# Redesigning a minibinder against a DUF1364 protein

The target is a DUF1364 domain-containing protein from Pseudomonadota.

Target sequence: MNPKLRQSARGRECTLRLAGACNRNPETTVLCHVKTGGMGRKCPDTAAFFGCSDCHSIYDRADSRWMDYGQDYLAAQALRALVETHEIWKTEGLLNA

Starting minibinder: DEEEEAVERAKELAKRFDKKDFSSKATKAITNIVDAIENKNVTSKSIEQFIELFAALESLKKYFSRKEFGEIMKALQMFFILIIILAQ

Folding the sequences together gives this model.
Amino acid sequence: MNPKLRQSARGRECTLRLAGACNRNPETTVLCHVKTGGMGRKCPDTAAFFGCSDCHSIYDRADSRWMDYGQDYLAAQALRALVETHEIWKTEGLLNA
Amino acid sequence: DEEEEAVERAKELAKRFDKKDFSSKATKAITNIVDAIENKNVTSKSIEQFIELFAALESLKKYFSRKEFGEIMKALQMFFILIIILAQ
């Protein structure tokens, strides 16, 4: 676990930004791990994006609204969010070898 | 297995991009990352290469149907997750 990465989510705008659901409240933002699709490894903190509480709950399927979006749409948005989060980490020097 | 499938889907994308003559950068990025995977040399460089690939693909979005682009995005998601896991 990388505490710098978890800390980096605090106060940050949601990268997932699900239409109709994103609360846009940076106070709720946490590090959201992506689904690995059964690749047999524990999900590292680098396989994650910044998600607000509403987007996070939908992505994790804890909120039934995930059915309104569908898995394919959520996966595509998660890929975009993952790329955006990595760009932020790179710009801020948070990813060390 | 899931890791092998992610690599095979990425190879299919590279062949598809090469066939359309859209972007040698996108084709080369996938090929370089696949080589890194096969040689067990996936690093943060591989992550940067994927980000460049993703940016190049966004500029080509208009040349694909919505269904085609959706399939591309699914394959790229699997590929990026694998890259991130292996770069640990």

Every structure and outcome below is a computational prediction, and no binding has been measured.

## 1. E48R/L82R

The E48R/L82R mutant underperforms the starting design in silico by a wide margin. Originally, binder Glu48 in helix 3 rests against target Lys90, and binder Leu82 in helix 4 against target Met39. The mutant cannot be placed reliably on the target. An arginine beside a lysine, or a charge at a hydrophobic contact, could be responsible.

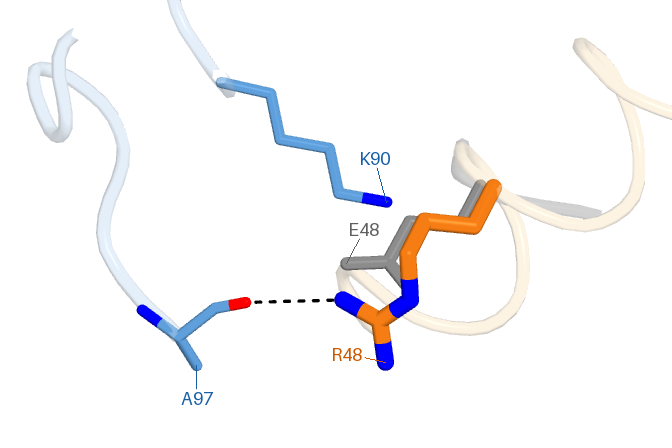
E48R is shown near target Lys90 and Ala97, with the old side chain gray, the new one orange and target residues blue. Throughout, dashed lines are the polar contacts of just the one model drawn; the discussion ignores those that don't recur across predictions.

## 2. E2Q/A6Q/K74R/L76Y

Predicted affinity is far lower for E2Q/A6Q/K74R/L76Y. In the starting binder, Glu2 lies against target Gly38 and Met39, and Lys74 forms a salt bridge with target Asp72. Binder Ala6 and Leu76 only graze target Met39 and Leu79, respectively. Larger side chains might crowd these sites, but without a dependable model of the complex the cause is unclear.

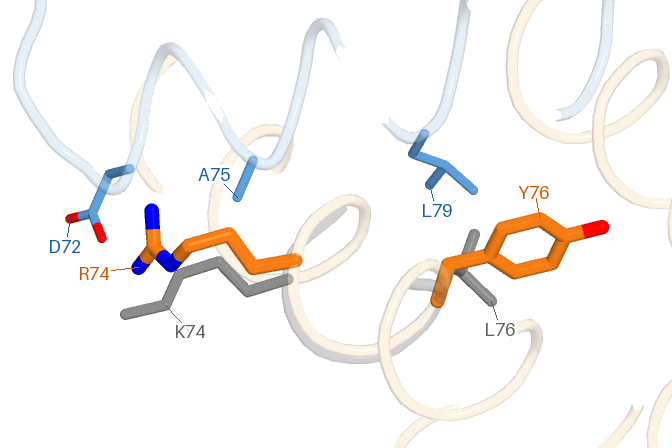
K74R and L76Y are overlaid on the earlier pose, beside target Asp72, Ala75 and Leu79.

## 3. E3M/Q88N

E3M/Q88N performs about as well as the starting design in silico. Binder position 3, in helix 1, trades a salt bridge with target Arg41 for contact with target Met39. At the binder's C-terminus, Asn88 still meets target Pro44 but lacks the glutamine's hydrogen bond to target Thr46. Either these polar contacts matter little or new packing offsets their loss. Neither mutation is kept.

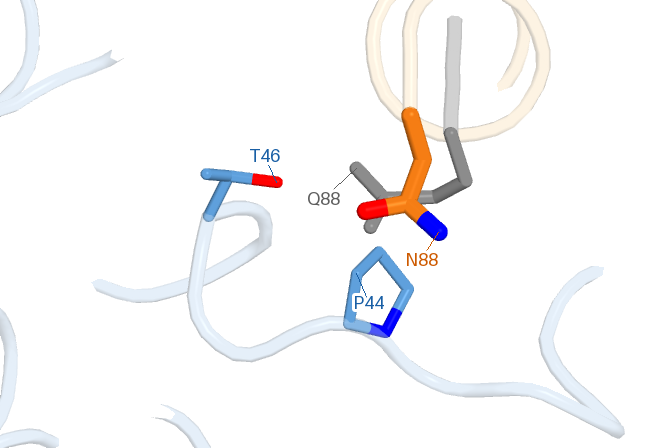
Q88N is shown with target Pro44 and Thr46.

## 4. Q77M/M78K

Q77M/M78K outperforms the starting design in silico and becomes the current lead. Binder Gln77, in helix 4, lies against target Ala75 and Leu79. Methionine instead settles among target Val34, Ala78, Leu79 and Leu82, a hydrophobic group that should suit a flexible nonpolar chain better than an amide. Binder position 78 only brushes target Met39 with either residue. Met77 is thus the likelier contributor, although the mutations are not tested separately.

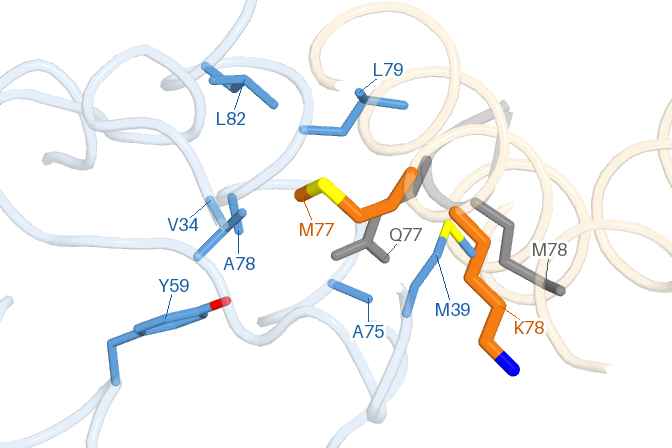
Q77M and M78K are shown with target residues including Val34, Met39, Ala78, Leu79 and Leu82.

## 5. F54L/I72V/F80Y/I85A

With F54L/I72V/F80Y/I85A, predicted affinity falls far below that of the current lead. In the binder, Leu54 loses the phenylalanine's contact with target Arg80, Ala85 no longer reaches target Pro44, and position 72 makes no lasting target contact either way. Binder Tyr80 gains a hydrogen bond to target His86 but leaves target Leu79. The salt bridge from binder Glu48 to target Lys90 also disappears. The combined losses may outweigh the new bond.

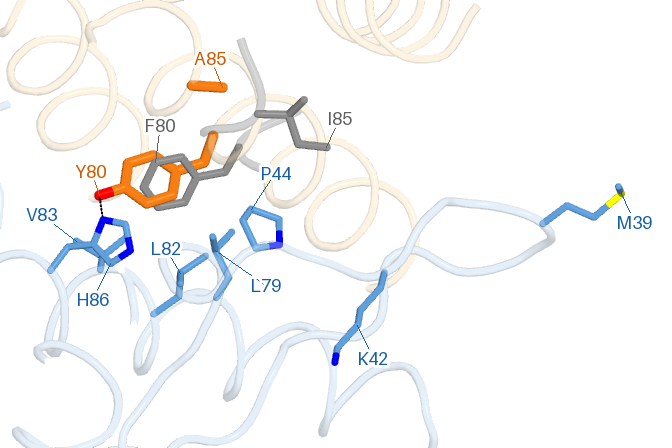
F80Y and I85A are shown with target residues including Pro44, Leu82, Val83 and His86.

## 6. F54L/Q88N

F54L/Q88N also underperforms the current lead heavily in silico. Binder Leu54, in helix 3, retains target Leu79 and Val83 but loses Arg80, while binder Asn88 leaves target Pro44 and merely skims Thr46. Binder Met77 also loses target Leu82, and binder Phe80 loses target Val83. In this background, the shorter side chains seem to loosen central packing with little in return.

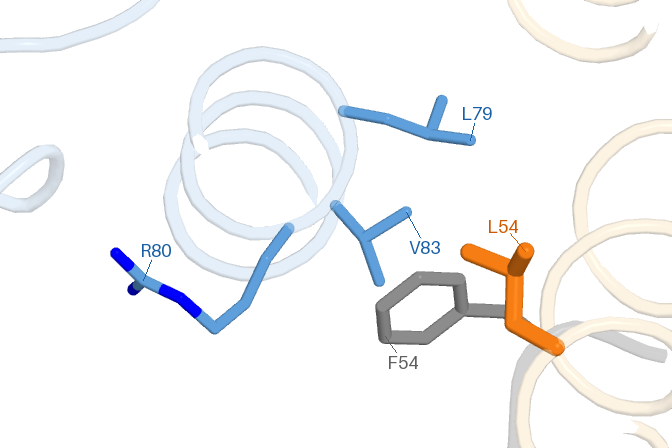
F54L is shown with target Leu79, Arg80 and Val83.

## 7. I51K/F80Y

Predicted affinity is higher for I51K/F80Y, which takes over as the current lead. Binder Ile51, in helix 3, lies against target Val83 and Glu87. Lysine gives up the valine contact but forms a salt bridge with that glutamate and a hydrogen bond to the backbone of target Ala97, despite the nearby positive charge of target Lys90.

Binder Tyr80 loses target Leu79 and Val83, keeps Leu82 and His86, and hydrogen-bonds to the histidine through its hydroxyl. Both mutations give a polar target residue a suitable partner, so either or both may explain the gain.

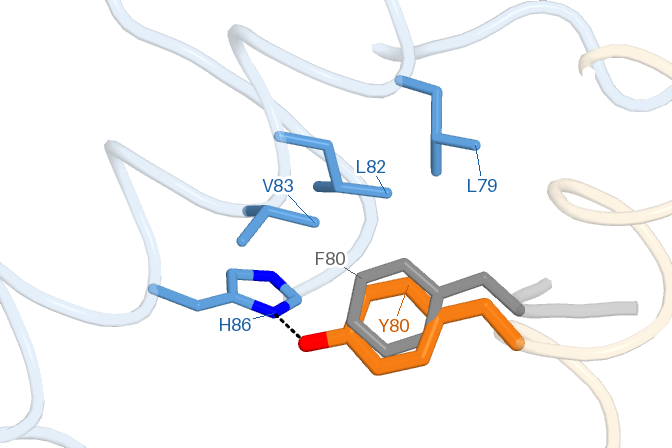
F80Y is shown with target Leu79, Leu82, Val83 and His86.

## 8. R16K/I47V

R16K/I47V leaves predicted affinity essentially unchanged. Binder position 16, in helix 1, has no persistent target contact, and binder Val47 touches target Ala97 as the isoleucine does. Other contacts come and go, including the loss of binder Lys51's backbone hydrogen bond, with no evident net effect. The current lead stands.

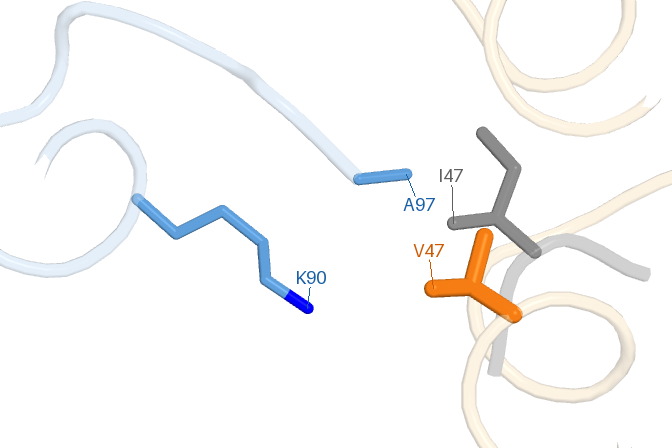
I47V is shown near target Lys90 and Ala97.

## 9. E48Y/K74I

E48Y/K74I is level with the current lead in silico and is not adopted. The salt bridges from binder Glu48 to target Lys90 and from binder Lys74 to target Asp72 both vanish. In the mutant binder, Tyr48 finds no steady partner, while Ile74 keeps target Ala75 and adds Thr36. These ion pairs appear dispensable, perhaps because water competes for them or fresh packing compensates.

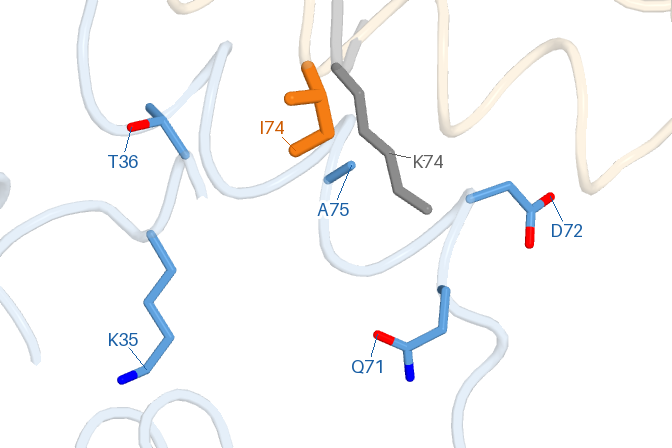
K74I is shown with target residues including Thr36, Asp72 and Ala75.

## 10. E71I/Y80P

For E71I/Y80P, predicted affinity drops sharply, and no credible complex emerges. Replacing binder Glu71 should relieve repulsion from target Asp72. Proline at binder position 80, however, removes the ring that meets target Leu82 and His86, along with its hydrogen bond. Proline also lacks the backbone NH that helix 4 needs, making it the more probable cause.

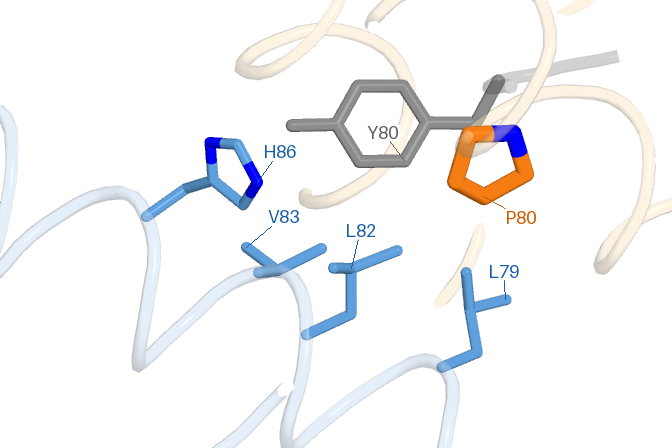
Y80P is shown with target Leu79, Leu82, Val83 and His86.

## 11. S44W/F54Y/K67H/M77W

S44W/F54Y/K67H/M77W greatly underperforms the current lead in silico. Binder Trp44 reaches target His86 and Leu95, where serine only grazes Ala97. Binder Trp77 keeps the methionine's partners and hydrogen-bonds to the backbone of target Lys35. Meanwhile, binder Tyr54 loses target Val83, binder His67 drops a faint contact with target Asp72, and helix 3 loses its hold on target Ala97. The contacts do not readily explain so large a decline, though the bulky rings may disturb the fit.

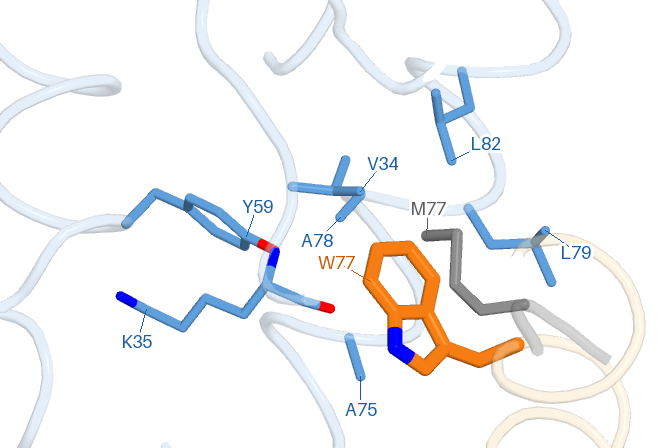
M77W is shown with target residues including Val34, Lys35, Ala78, Leu79 and Leu82.

## 12. E3F/F54K/E71R/Y80K

Predicted affinity is much lower for E3F/F54K/E71R/Y80K, and the binder adopts a different pose. Its Phe3 cannot preserve the salt bridge to target Arg41, and its Arg71, replacing a glutamate near target Asp72, just brushes target Arg80. Binder Lys54 and Lys80 make no stable contacts. The aromatic rings they replace cover target Leu79, Leu82 and Val83 between them, a nonpolar surface that probably resists burying charges.

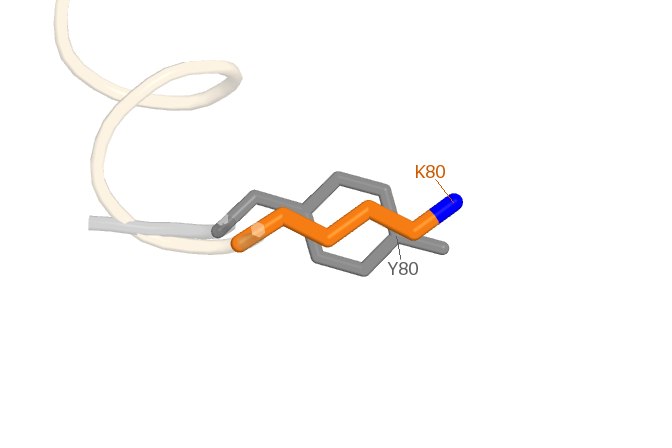
Y80K is shown with the old binder overlaid on the new pose, and no target residue is near enough to draw.

## 13. S44G/I47V/F50W/E71S

S44G/I47V/F50W/E71S falls far short of the current lead in silico and yields no trustworthy pose. Binder Ser44 and Ile47 lie by target Ala97, and binder Glu71 by target Asp72. Since I47V is tolerated in mutant 8, other causes seem likelier. Glycine may destabilize helix 3, or tryptophan may be too large where binder Phe50 meets target Leu79.

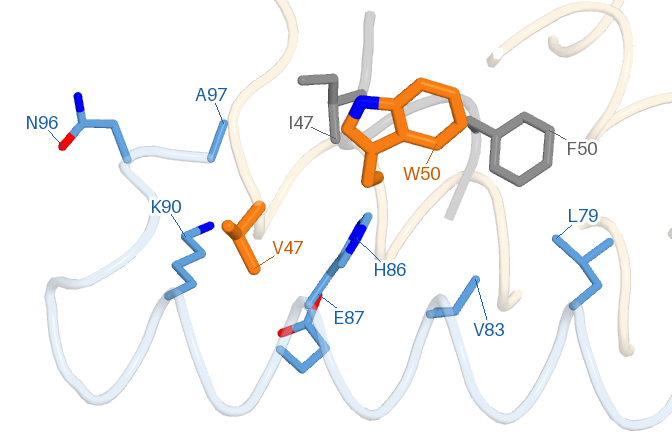
I47V and F50W are overlaid on the earlier pose, near target residues including Leu79, Val83 and Ala97.

## 14. K51Y/F54Y

K51Y/F54Y has lower predicted affinity than the current lead. Binder Tyr51 contacts and hydrogen-bonds to target Lys90, but forfeits the lysine's salt bridge to target Glu87 and its bond to the Ala97 backbone. Binder Tyr54 keeps target Leu79 while losing Arg80 and Val83. The new hydrogen bond apparently cannot repay these losses along helix 3.

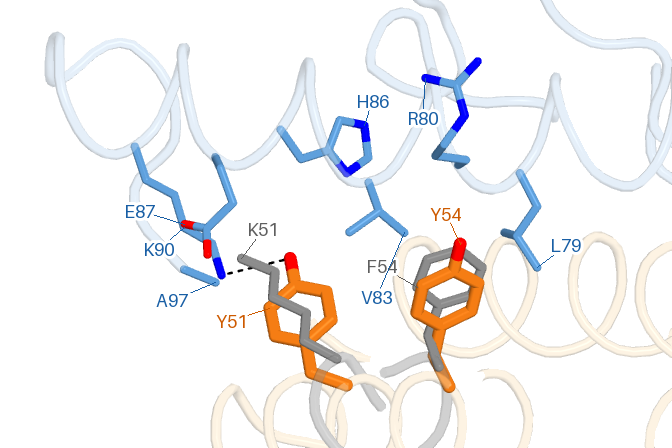
K51Y and F54Y are shown with target residues including Leu79, Val83, Glu87 and Lys90.

## 15. F54L/G70F/A87I/Q88N

F54L/G70F/A87I/Q88N outperforms the current lead in silico and replaces it. Binder Gly70 scarcely reaches the target, whereas phenylalanine lies across target Gln71, Asp72 and Ala75. Nearby, binder Arg66 now engages target Asp72 and the Tyr69 backbone. At the other end of helix 4, binder Ile87 meets target Asn96, which alanine does not reach. Binder Asn88 exchanges a faint contact with target Pro44 for hydrogen bonds to the side chain and backbone of Asn96.

Binder Leu54 retains only target Leu79. Because F54L/Q88N fares badly in mutant 6, its effect seems to depend on context. New contacts at both ends of helix 4 plausibly outweigh the thinner packing here.

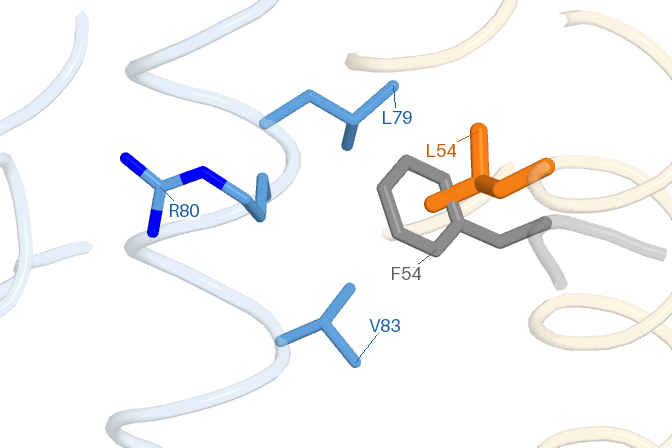
F54L is shown beside target Leu79, Arg80 and Val83.

## 16. E2I/F50L/I81V/I87S

E2I/F50L/I81V/I87S sharply lowers predicted affinity. Binder Ile2 loses target Met39, binder Leu50 loses target Leu79, and binder Ser87 loses target Asn96. Binder Val81 keeps target Ala47 but no longer reaches Thr36, and the hydrogen bond from binder Tyr80 to target His86 disappears. The smaller side chains probably leave gaps, though no single mutation can be blamed.

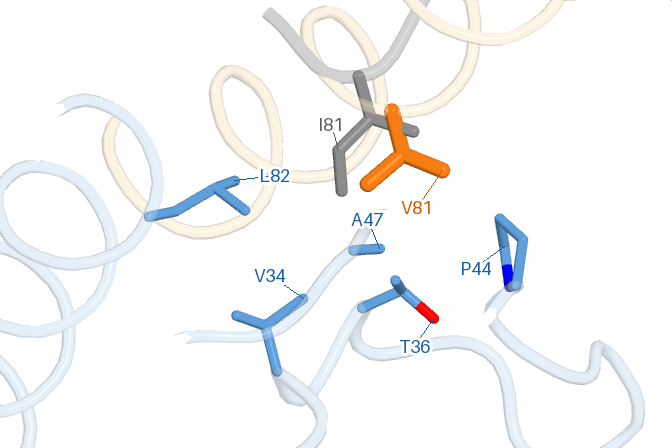
I81V is shown with target residues including Val34, Thr36 and Ala47.

## 17. F50N/R66L

In silico, F50N/R66L underperforms the current lead severely, with no reliable binding pose. Asparagine at binder position 50 is a small, polar substitute for the ring against target Leu79. Leucine at binder position 66 can form neither the arginine's salt bridge to target Asp72 nor its hydrogen bond to the Tyr69 backbone. Either mismatch could account for the result.

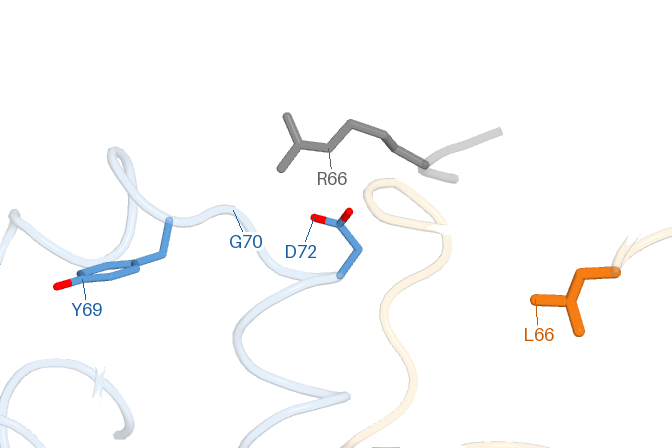
R66L is overlaid on the earlier pose, near target Tyr69, Gly70 and Asp72.

## The final design

Mutant 15 is the best overall, carrying I51K/F54L/G70F/Q77M/M78K/F80Y/A87I/Q88N. Its interface is modelled with confidence, and its predicted affinity is far higher than the starting design's.

Final sequence: DEEEEAVERAKELAKRFDKKDFSSKATKAITNIVDAIENKNVTSKSIEQFKELLAALESLKKYFSRKEFFEIMKALMKFYILIIILIN

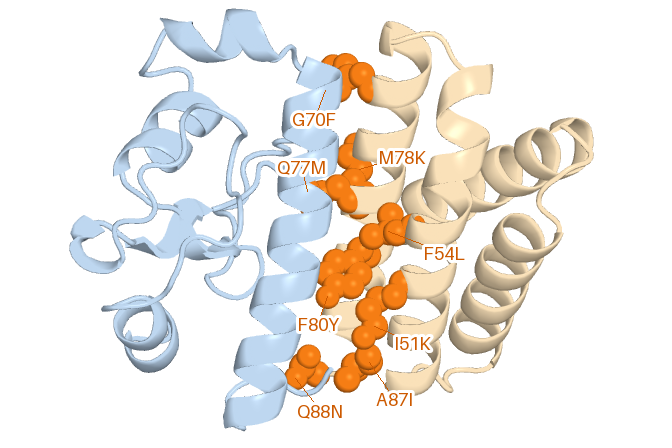
The final complex shows the target in pale blue, the binder in pale orange and the side chains changed from the start as orange spheres.

## What this target wants from a binder

The predictions favor hydrophobic coverage of the target helix from Ala75 to Val83, supplied by binder Phe50, Leu54, Phe70, Met73, Met77 and Tyr80. Binder Ile81 and Ile84 extend this packing to target Thr36, Ala47, His86 and Leu95. Position 54 can hold phenylalanine or leucine, depending on the rest of the interface.

Around this core, the models favor matched polar partners: binder Lys51 for target Glu87, the Tyr80 hydroxyl for target His86, Arg66 for target Asp72, and Asn88, supported by Ile87, for target Asn96. The binder's original salt bridges at positions 3, 48 and 74 appear replaceable.

The predictions disfavor charges on the hydrophobic patch, proline within helix 4, and adding or trimming bulk at several interface sites together. Every mutant that replaces binder Phe50 fares much worse. Since all mutations are tested in combination, each preference for an individual residue remains an inference.